User: The target is a Trp operon repressor from the Parcubacteria group, possibly just one domain of it.

Target sequence: MKTYNEANWDIMEVLAKITDRKTMSLFLKDLLTPQEFEEIHHRWQIIKLLNKTVTQREIAKKLNVSIATITRGSRALKNHKGGFNKILKSSEYYD

The starting design is an 88-residue minibinder: SENLSNEEVKEILLSIQDRLIYLNDFVDAAEENGEDKAAEAQAMADGIRADYEALLAVAERKAAAGSQKAKGPEKNIRKDLVVLDGLV

Backbone model:
Amino acid sequence: MKTYNEANWDIMEVLAKITDRKTMSLFLKDLLTPQEFEEIHHRWQIIKLLNKTVTQREIAKKLNVSIATITRGSRALKNHKGGFNKILKSSEYYD
Amino acid sequence: SENLSNEEVKEILLSIQDRLIYLNDFVDAAEENGEDKAAEAQAMADGIRADYEALLAVAERKAAAGSQKAKGPEKNIRKDLVVLDGLV
């Protein structure tokens, strides 16, 4: 085993090279369980709503999700050097 | 007494979730302020847990009877109980 740096995992290279939404959907659908696949969708929707200052109560009502998923997103957004903030602050990746 | 509609299950779940959100904020504020509110937090958690467990039993019965709409609430209740356990 060479290192524990997750950026060196070859799955990151694969994901970074997929530029087509249809191919990405097929790849992730095979890689993930159905539950995991739905979860990445909900987690991203929650992040977008939190970024627009929608309250946690309104998010729970709108998406019918657990509080665990919402609080996970809230904590991730508190990390200003994290991946969600990197994406949300970049016009190249988020529009 | 336990013939809740799917809509009533969702409504009750949202009400319990609102209380869990409040408890989470209460615990965070107490820790930030250096306050010992453990007894109050525990009392709220006990009530919230009882209500989640009662609703879970209803959702489990409806899902076992074939209701697809009860499976979402059942899953979310189980996840919320894990959050509650972490708050003590």

Where does it sit?

Advisor: Its first and third helices meet the target's N64-V65-S66 loop and flanking helical residues, including R57, A60, I67 and A68. All structures and outcomes here are computed, not measured. Each candidate makes swaps in the binder and is compared with the reference, the best design so far.

User: In helix 1, L14 rests against the target's A60 and K61, and L20 against its I67. Is L14M with L20I likely to make the binder stickier?

Advisor: No, likely less sticky. No reliable pose emerges. Both swaps stay hydrophobic, so shape may matter, but neither can be singled out.

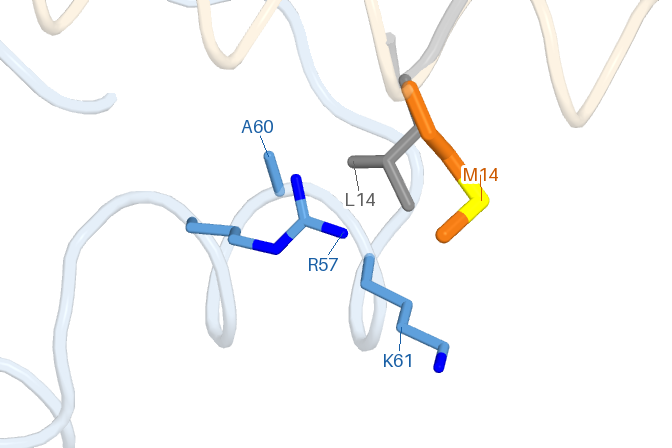
L14M overlaid on the earlier pose near target R57, A60 and K61, with the old side chain gray, the new orange and target residues blue. Throughout, dashed lines are the polar contacts of just the one model drawn; the discussion ignores those that don't recur across predictions.

User: In helix 3, D80 touches the target's S66 and I67 and hydrogen-bonds to I67's backbone. Does D80M change the hold?

Advisor: Yes, it is predicted to lose much of its hold, and its placement becomes uncertain. Methionine probably cannot replace a carboxylate that accepts a backbone hydrogen bond.

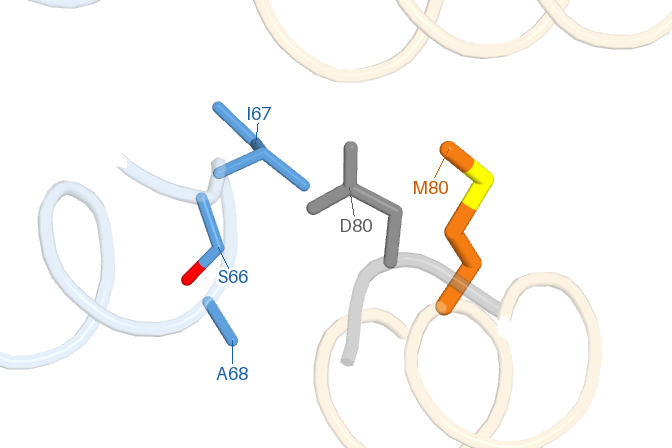
D80M beside target S66, I67 and A68.

User: Is it correct that L20K, replacing the leucine against the target's I67, outperforms the reference?

Advisor: Incorrect; it is predicted to underperform, with no dependable pose. A charged lysine plausibly makes a poor neighbor for hydrophobic isoleucine.

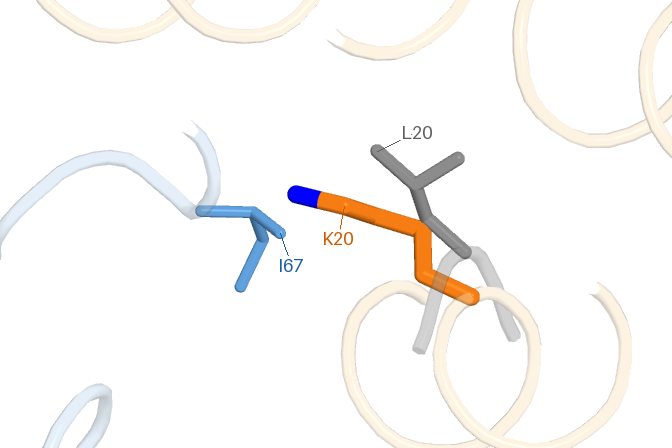
L20K overlaid on the earlier pose near target I67.

User: Classify D80V, which replaces the aspartate bonded to the target's I67 backbone.

Advisor: Strongly affinity-reducing in the predictions, with no settled position. Valine is near aspartate in size but cannot accept a hydrogen bond, suggesting that filling the space is insufficient.

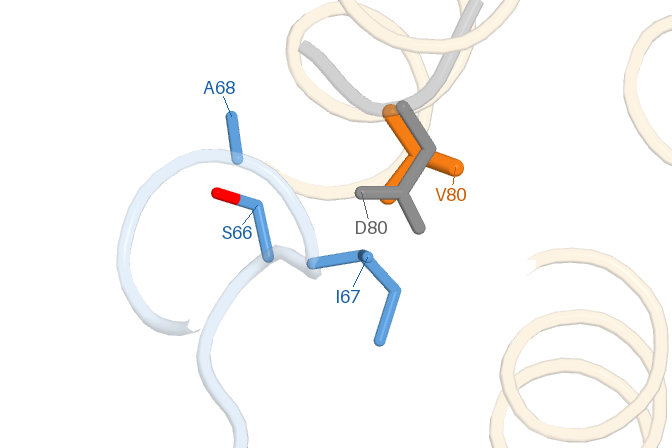
D80V overlaid on the earlier pose near target S66, I67 and A68.

User: D18 forms a salt bridge with the target's R57, and N76 hydrogen-bonds to its backbone at N64 and S66. How would D18E with N76D fare?

Advisor: Likely far worse than the reference, and the docking is uncertain. Glutamate lengthens the bridging side chain, while aspartate lacks asparagine's hydrogen-bond donor. Either could be responsible.

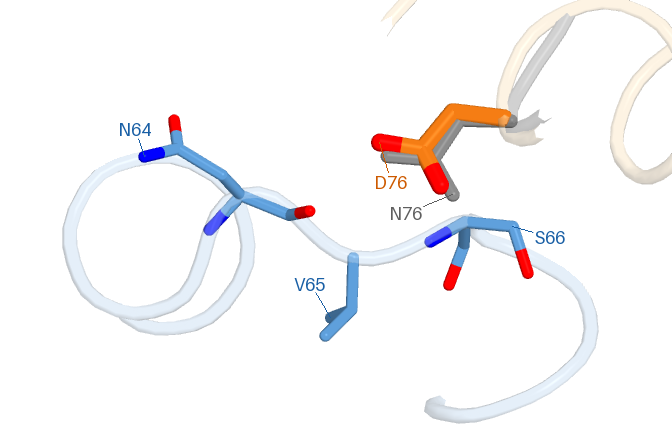
N76D overlaid on the earlier pose near target N64, V65 and S66.

User: I21 nestles among the target's Q56, R57 and I67. Quick question: does I21A improve binding?

Advisor: No, predicted binding is worse, with no trustworthy pose. Alanine is probably too small to fill that space.

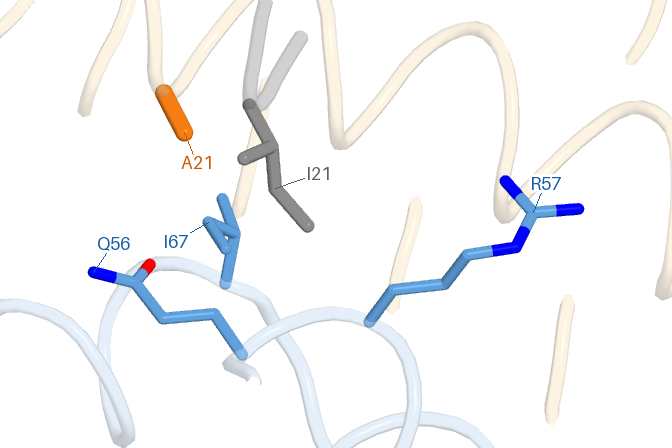
I21A near target Q56, R57 and I67.

User: K75 has no lasting target contact, while D80 bonds to the target's I67 backbone. Is K75S with D80W likely to be stickier?

Advisor: No, likely far less sticky, and it cannot be placed reliably. Bulky tryptophan is the likelier culprit, given the earlier D80 swaps, though it is not isolated here.

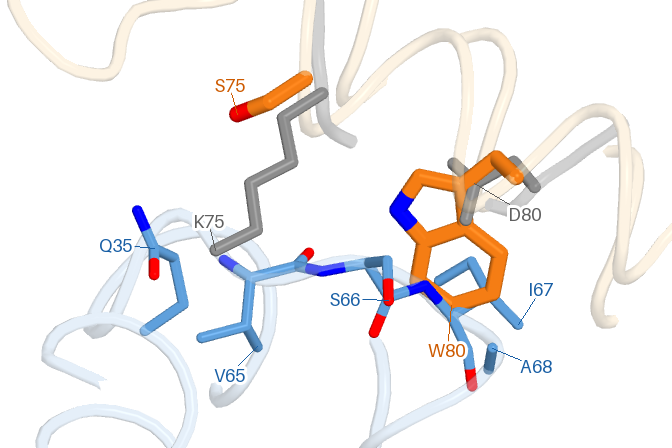
D80W and K75S overlaid on the earlier pose near target Q35, S66, I67 and A68.

User: Y22 makes no consistent target contact, and K79 leans on the target's S66. Does Y22K with K79D change the hold?

Advisor: Yes, it is predicted to hold on better and becomes the reference. K22 stays unengaged, and D79 only grazes the target's S66 and A68. Elsewhere, L14 reaches the target's R57, and D80 gains a hydrogen bond to its A68 backbone. Better seating of D80 may help, but neither swap can take sole credit.

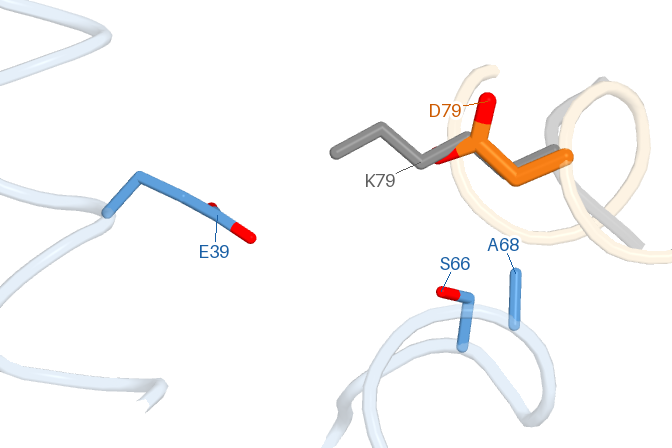
K79D near target E39, S66 and A68.

User: Q17 hydrogen-bonds to the target's V65 backbone and touches I67; N76 now bonds to its N64 backbone. Is it correct that Q17A with N76L outperforms the reference?

Advisor: Incorrect; it is predicted to underperform by far, without a credible pose. Neither new side chain can hydrogen-bond to the loop, a plausible cause, though their shares are unknown.

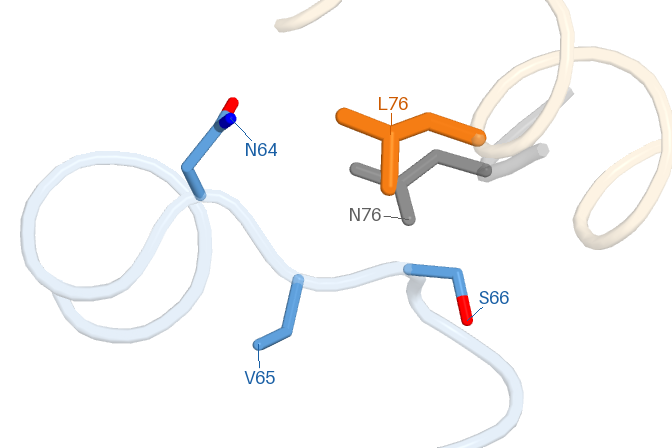
N76L beside target N64, V65 and S66.

User: V83, in helix 3, touches the target's A68. How would you classify V83F?

Advisor: Affinity-enhancing, as modelled, so it is carried forward. F83 spreads across the target's I67, A68 and T71, and its larger ring probably covers nonpolar surface beyond valine's reach.

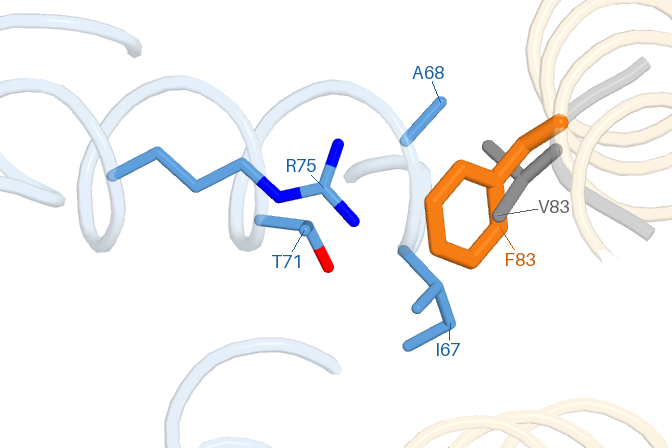
V83F near target I67, A68, T71 and R75.

User: N24, in helix 1, just brushes the target's R75. How would N24D fare?

Advisor: Likely on par with the reference, which stays. D24 skims the target's T71 and forms no salt bridge with R75, so the added charge apparently finds no partner.

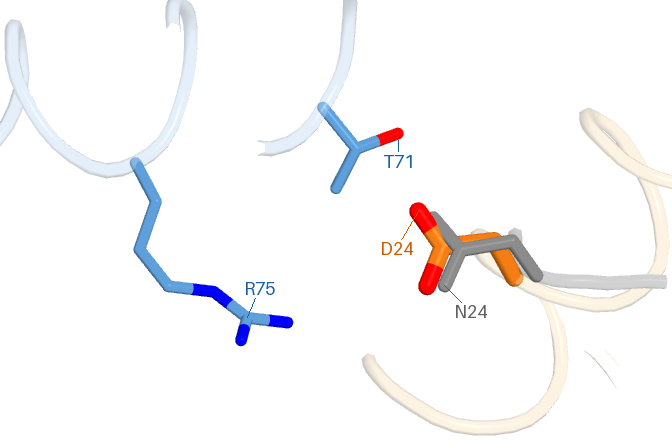
N24D near target T71 and R75.

User: D80 now bonds to the target's backbone at I67 and A68. Does D80E improve binding?

Advisor: No, predicted binding is far worse, and the pose is unresolved. Glutamate keeps the charge but adds a carbon, suggesting that exact reach matters.

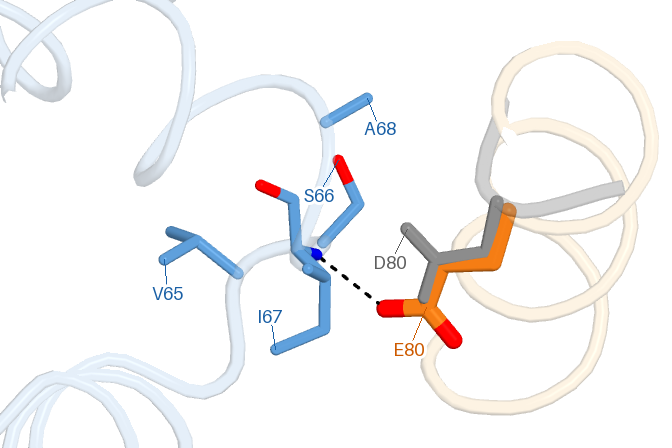
D80E beside target V65, S66, I67 and A68.

User: Is Q17H, replacing the glutamine bonded to the target's V65 backbone, likely to be stickier?

Advisor: No, likely less sticky. H17 touches the target's A60 and I67 but lacks the backbone bond, and L14 loses A60. The binder's N24 and D28 gain a hydrogen bond and a salt bridge, respectively, with the target's R75, apparently without making up the difference.

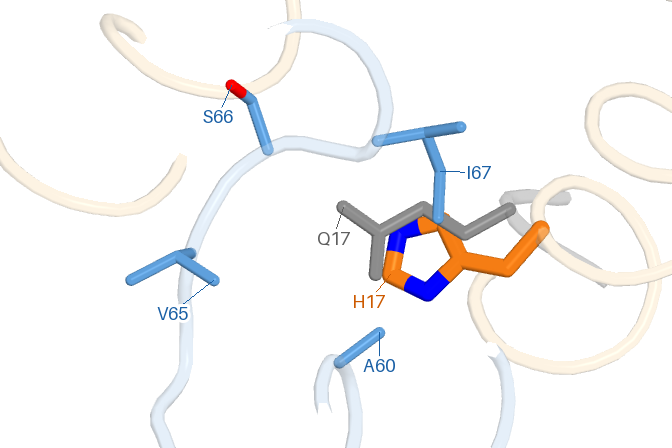
Q17H near target A60, V65, S66 and I67.

User: D18 pairs with the target's R57, and D80 with its I67 and A68 backbone. Does D18Q with D80N change the hold?

Advisor: Yes, the predicted hold is far weaker, with no clear placement. Both charges vanish, removing the salt bridge and probably weakening the backbone bonds. The effects cannot be separated.

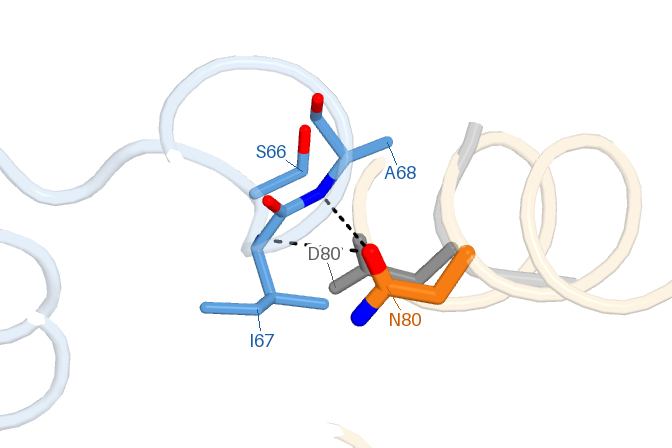
D80N beside target S66, I67 and A68.

User: I21 contacts the target's Q56, R57 and I67, and N24 brushes its R75. Is it correct that I21V with N24S outperforms the reference?

Advisor: Incorrect; it is predicted to underperform. V21 keeps Q56 and I67 but loses R57, while S24 grazes the target's T71 and R75. Reduced bulk at 21 would fit the I21A result, though serine may contribute.

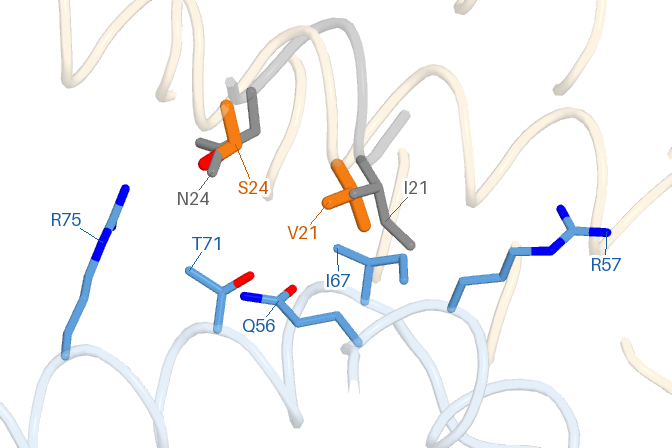
I21V and N24S near target Q56, R57, I67, T71 and R75.

User: K10 grazes the target's N64, and F83 covers its I67, A68 and T71. Classify K10E with F83M.

Advisor: Predicted neutral, so the reference stands. E10 has no lasting contact, M83 covers the same residues as phenylalanine, and N76 gains a hydrogen bond to the target's N64. Position 83 may need hydrophobic reach more than a ring, unless the swaps offset each other.

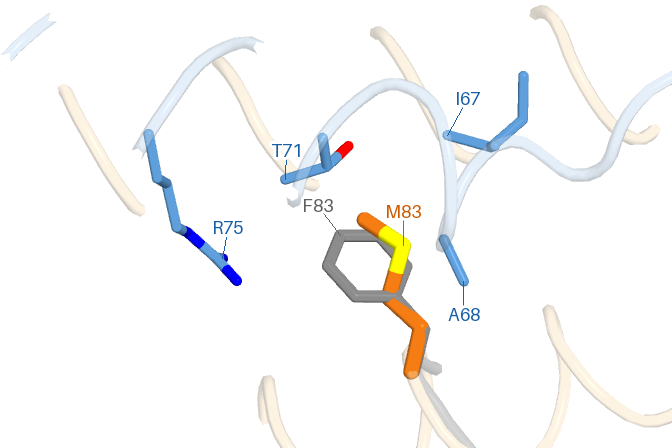
F83M near target I67, A68, T71 and R75.

User: Q17 still bonds to the target's V65 backbone and touches I67. How would Q17Y fare?

Advisor: Likely on par with the reference, which is kept. Like histidine, Y17 touches the target's A60 and I67 without the backbone bond, and L14 loses A60. N24 and D28 again engage the target's R75, and D28 also pairs with its K78. That salt bridge or the larger ring may compensate.

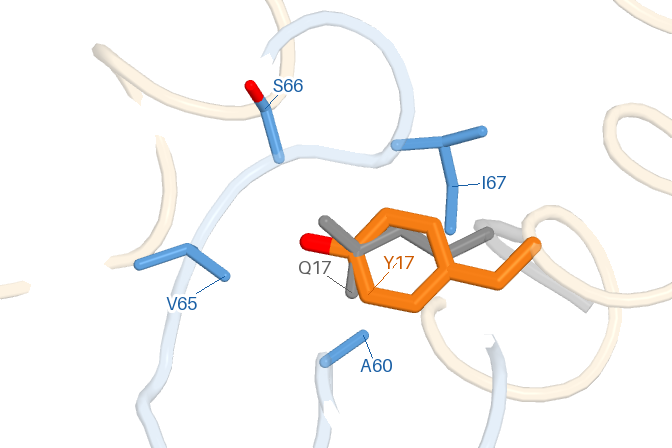
Q17Y near target A60, V65, S66 and I67.

User: Q17 and D80 both bond to the target's backbone, at V65 and at I67 and A68 respectively. Does Q17I with D80E improve binding?

Advisor: No, predicted binding is far worse, with no convincing pose. D80E alone does likewise, so this says little about isoleucine.

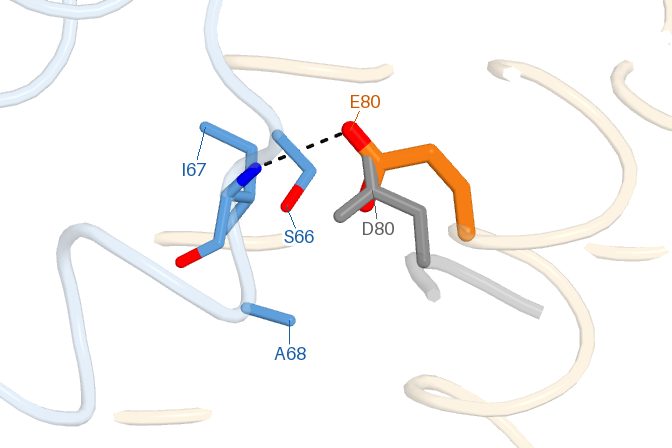
D80E beside target S66, I67 and A68.

User: E2, in a loop, has no regular target contact, and N24 brushes the target's R75. Is E2N with N24R likely to be stickier?

Advisor: Yes, likely stickier, and it becomes the reference. N2 stays unengaged, while R24 hydrogen-bonds to the target's Q56 and T71 and lies against T71. D28 gains a salt bridge with the target's R75, and I21 loses its R57 contact. Arginine's reach plausibly explains the gain, although E2N is not tested separately.

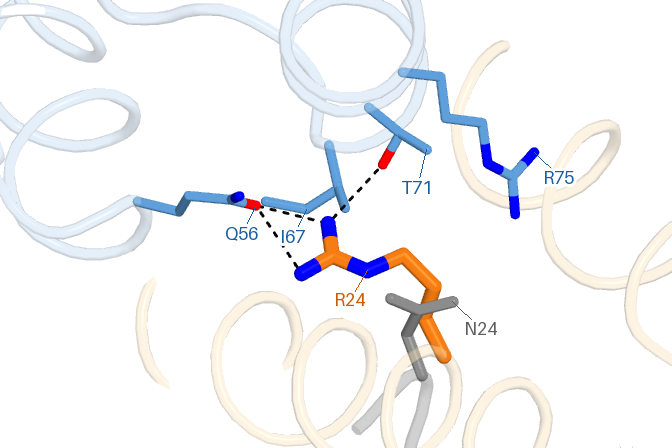
N24R near target Q56, I67, T71 and R75.

User: Which design comes out best, and what does this target want?

Advisor: The best carries E2N, Y22K, N24R, K79D and V83F. It is predicted to bind far better than the start, with a confidently modelled interface.

Final sequence: SNNLSNEEVKEILLSIQDRLIKLRDFVDAAEENGEDKAAEAQAMADGIRADYEALLAVAERKAAAGSQKAKGPEKNIRDDLVFLDGLV

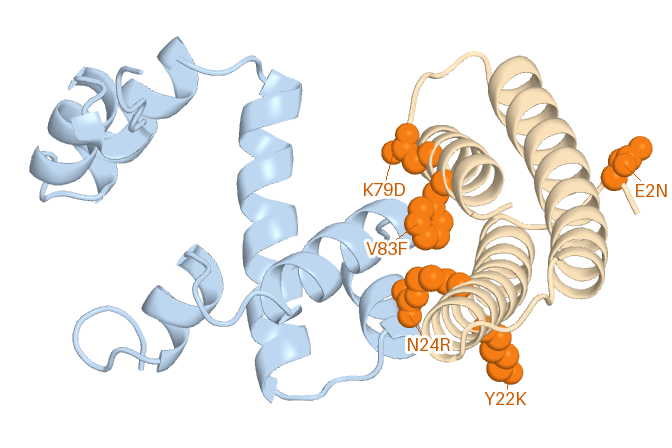
The final complex, with the target pale blue, the binder pale orange and side chains changed from the start as orange spheres.

The predictions favor aspartate at binder position 80, bonding to the target's I67 and A68 backbone. Every candidate replacing it fares far worse, even with glutamate. N76 and Q17 also bond to the target's backbone, along its loop, though N76 is never changed alone and tyrosine is tolerated at 17.

They also favor hydrophobic cover around the target's I67, A68 and T71: L20, I21 and a large side chain such as phenylalanine at 83. L14 rests on the target's A60 and K61. Arginine at 24 appears useful for reaching its Q56 and T71, while the binder's D18, D28 and K71 form salt bridges with the target's R57, R75 and E38, respectively.

The predictions argue against replacing D80, putting lysine at 20 or histidine at 17, shrinking I21, or stripping the polar groups from 17 and 76 together.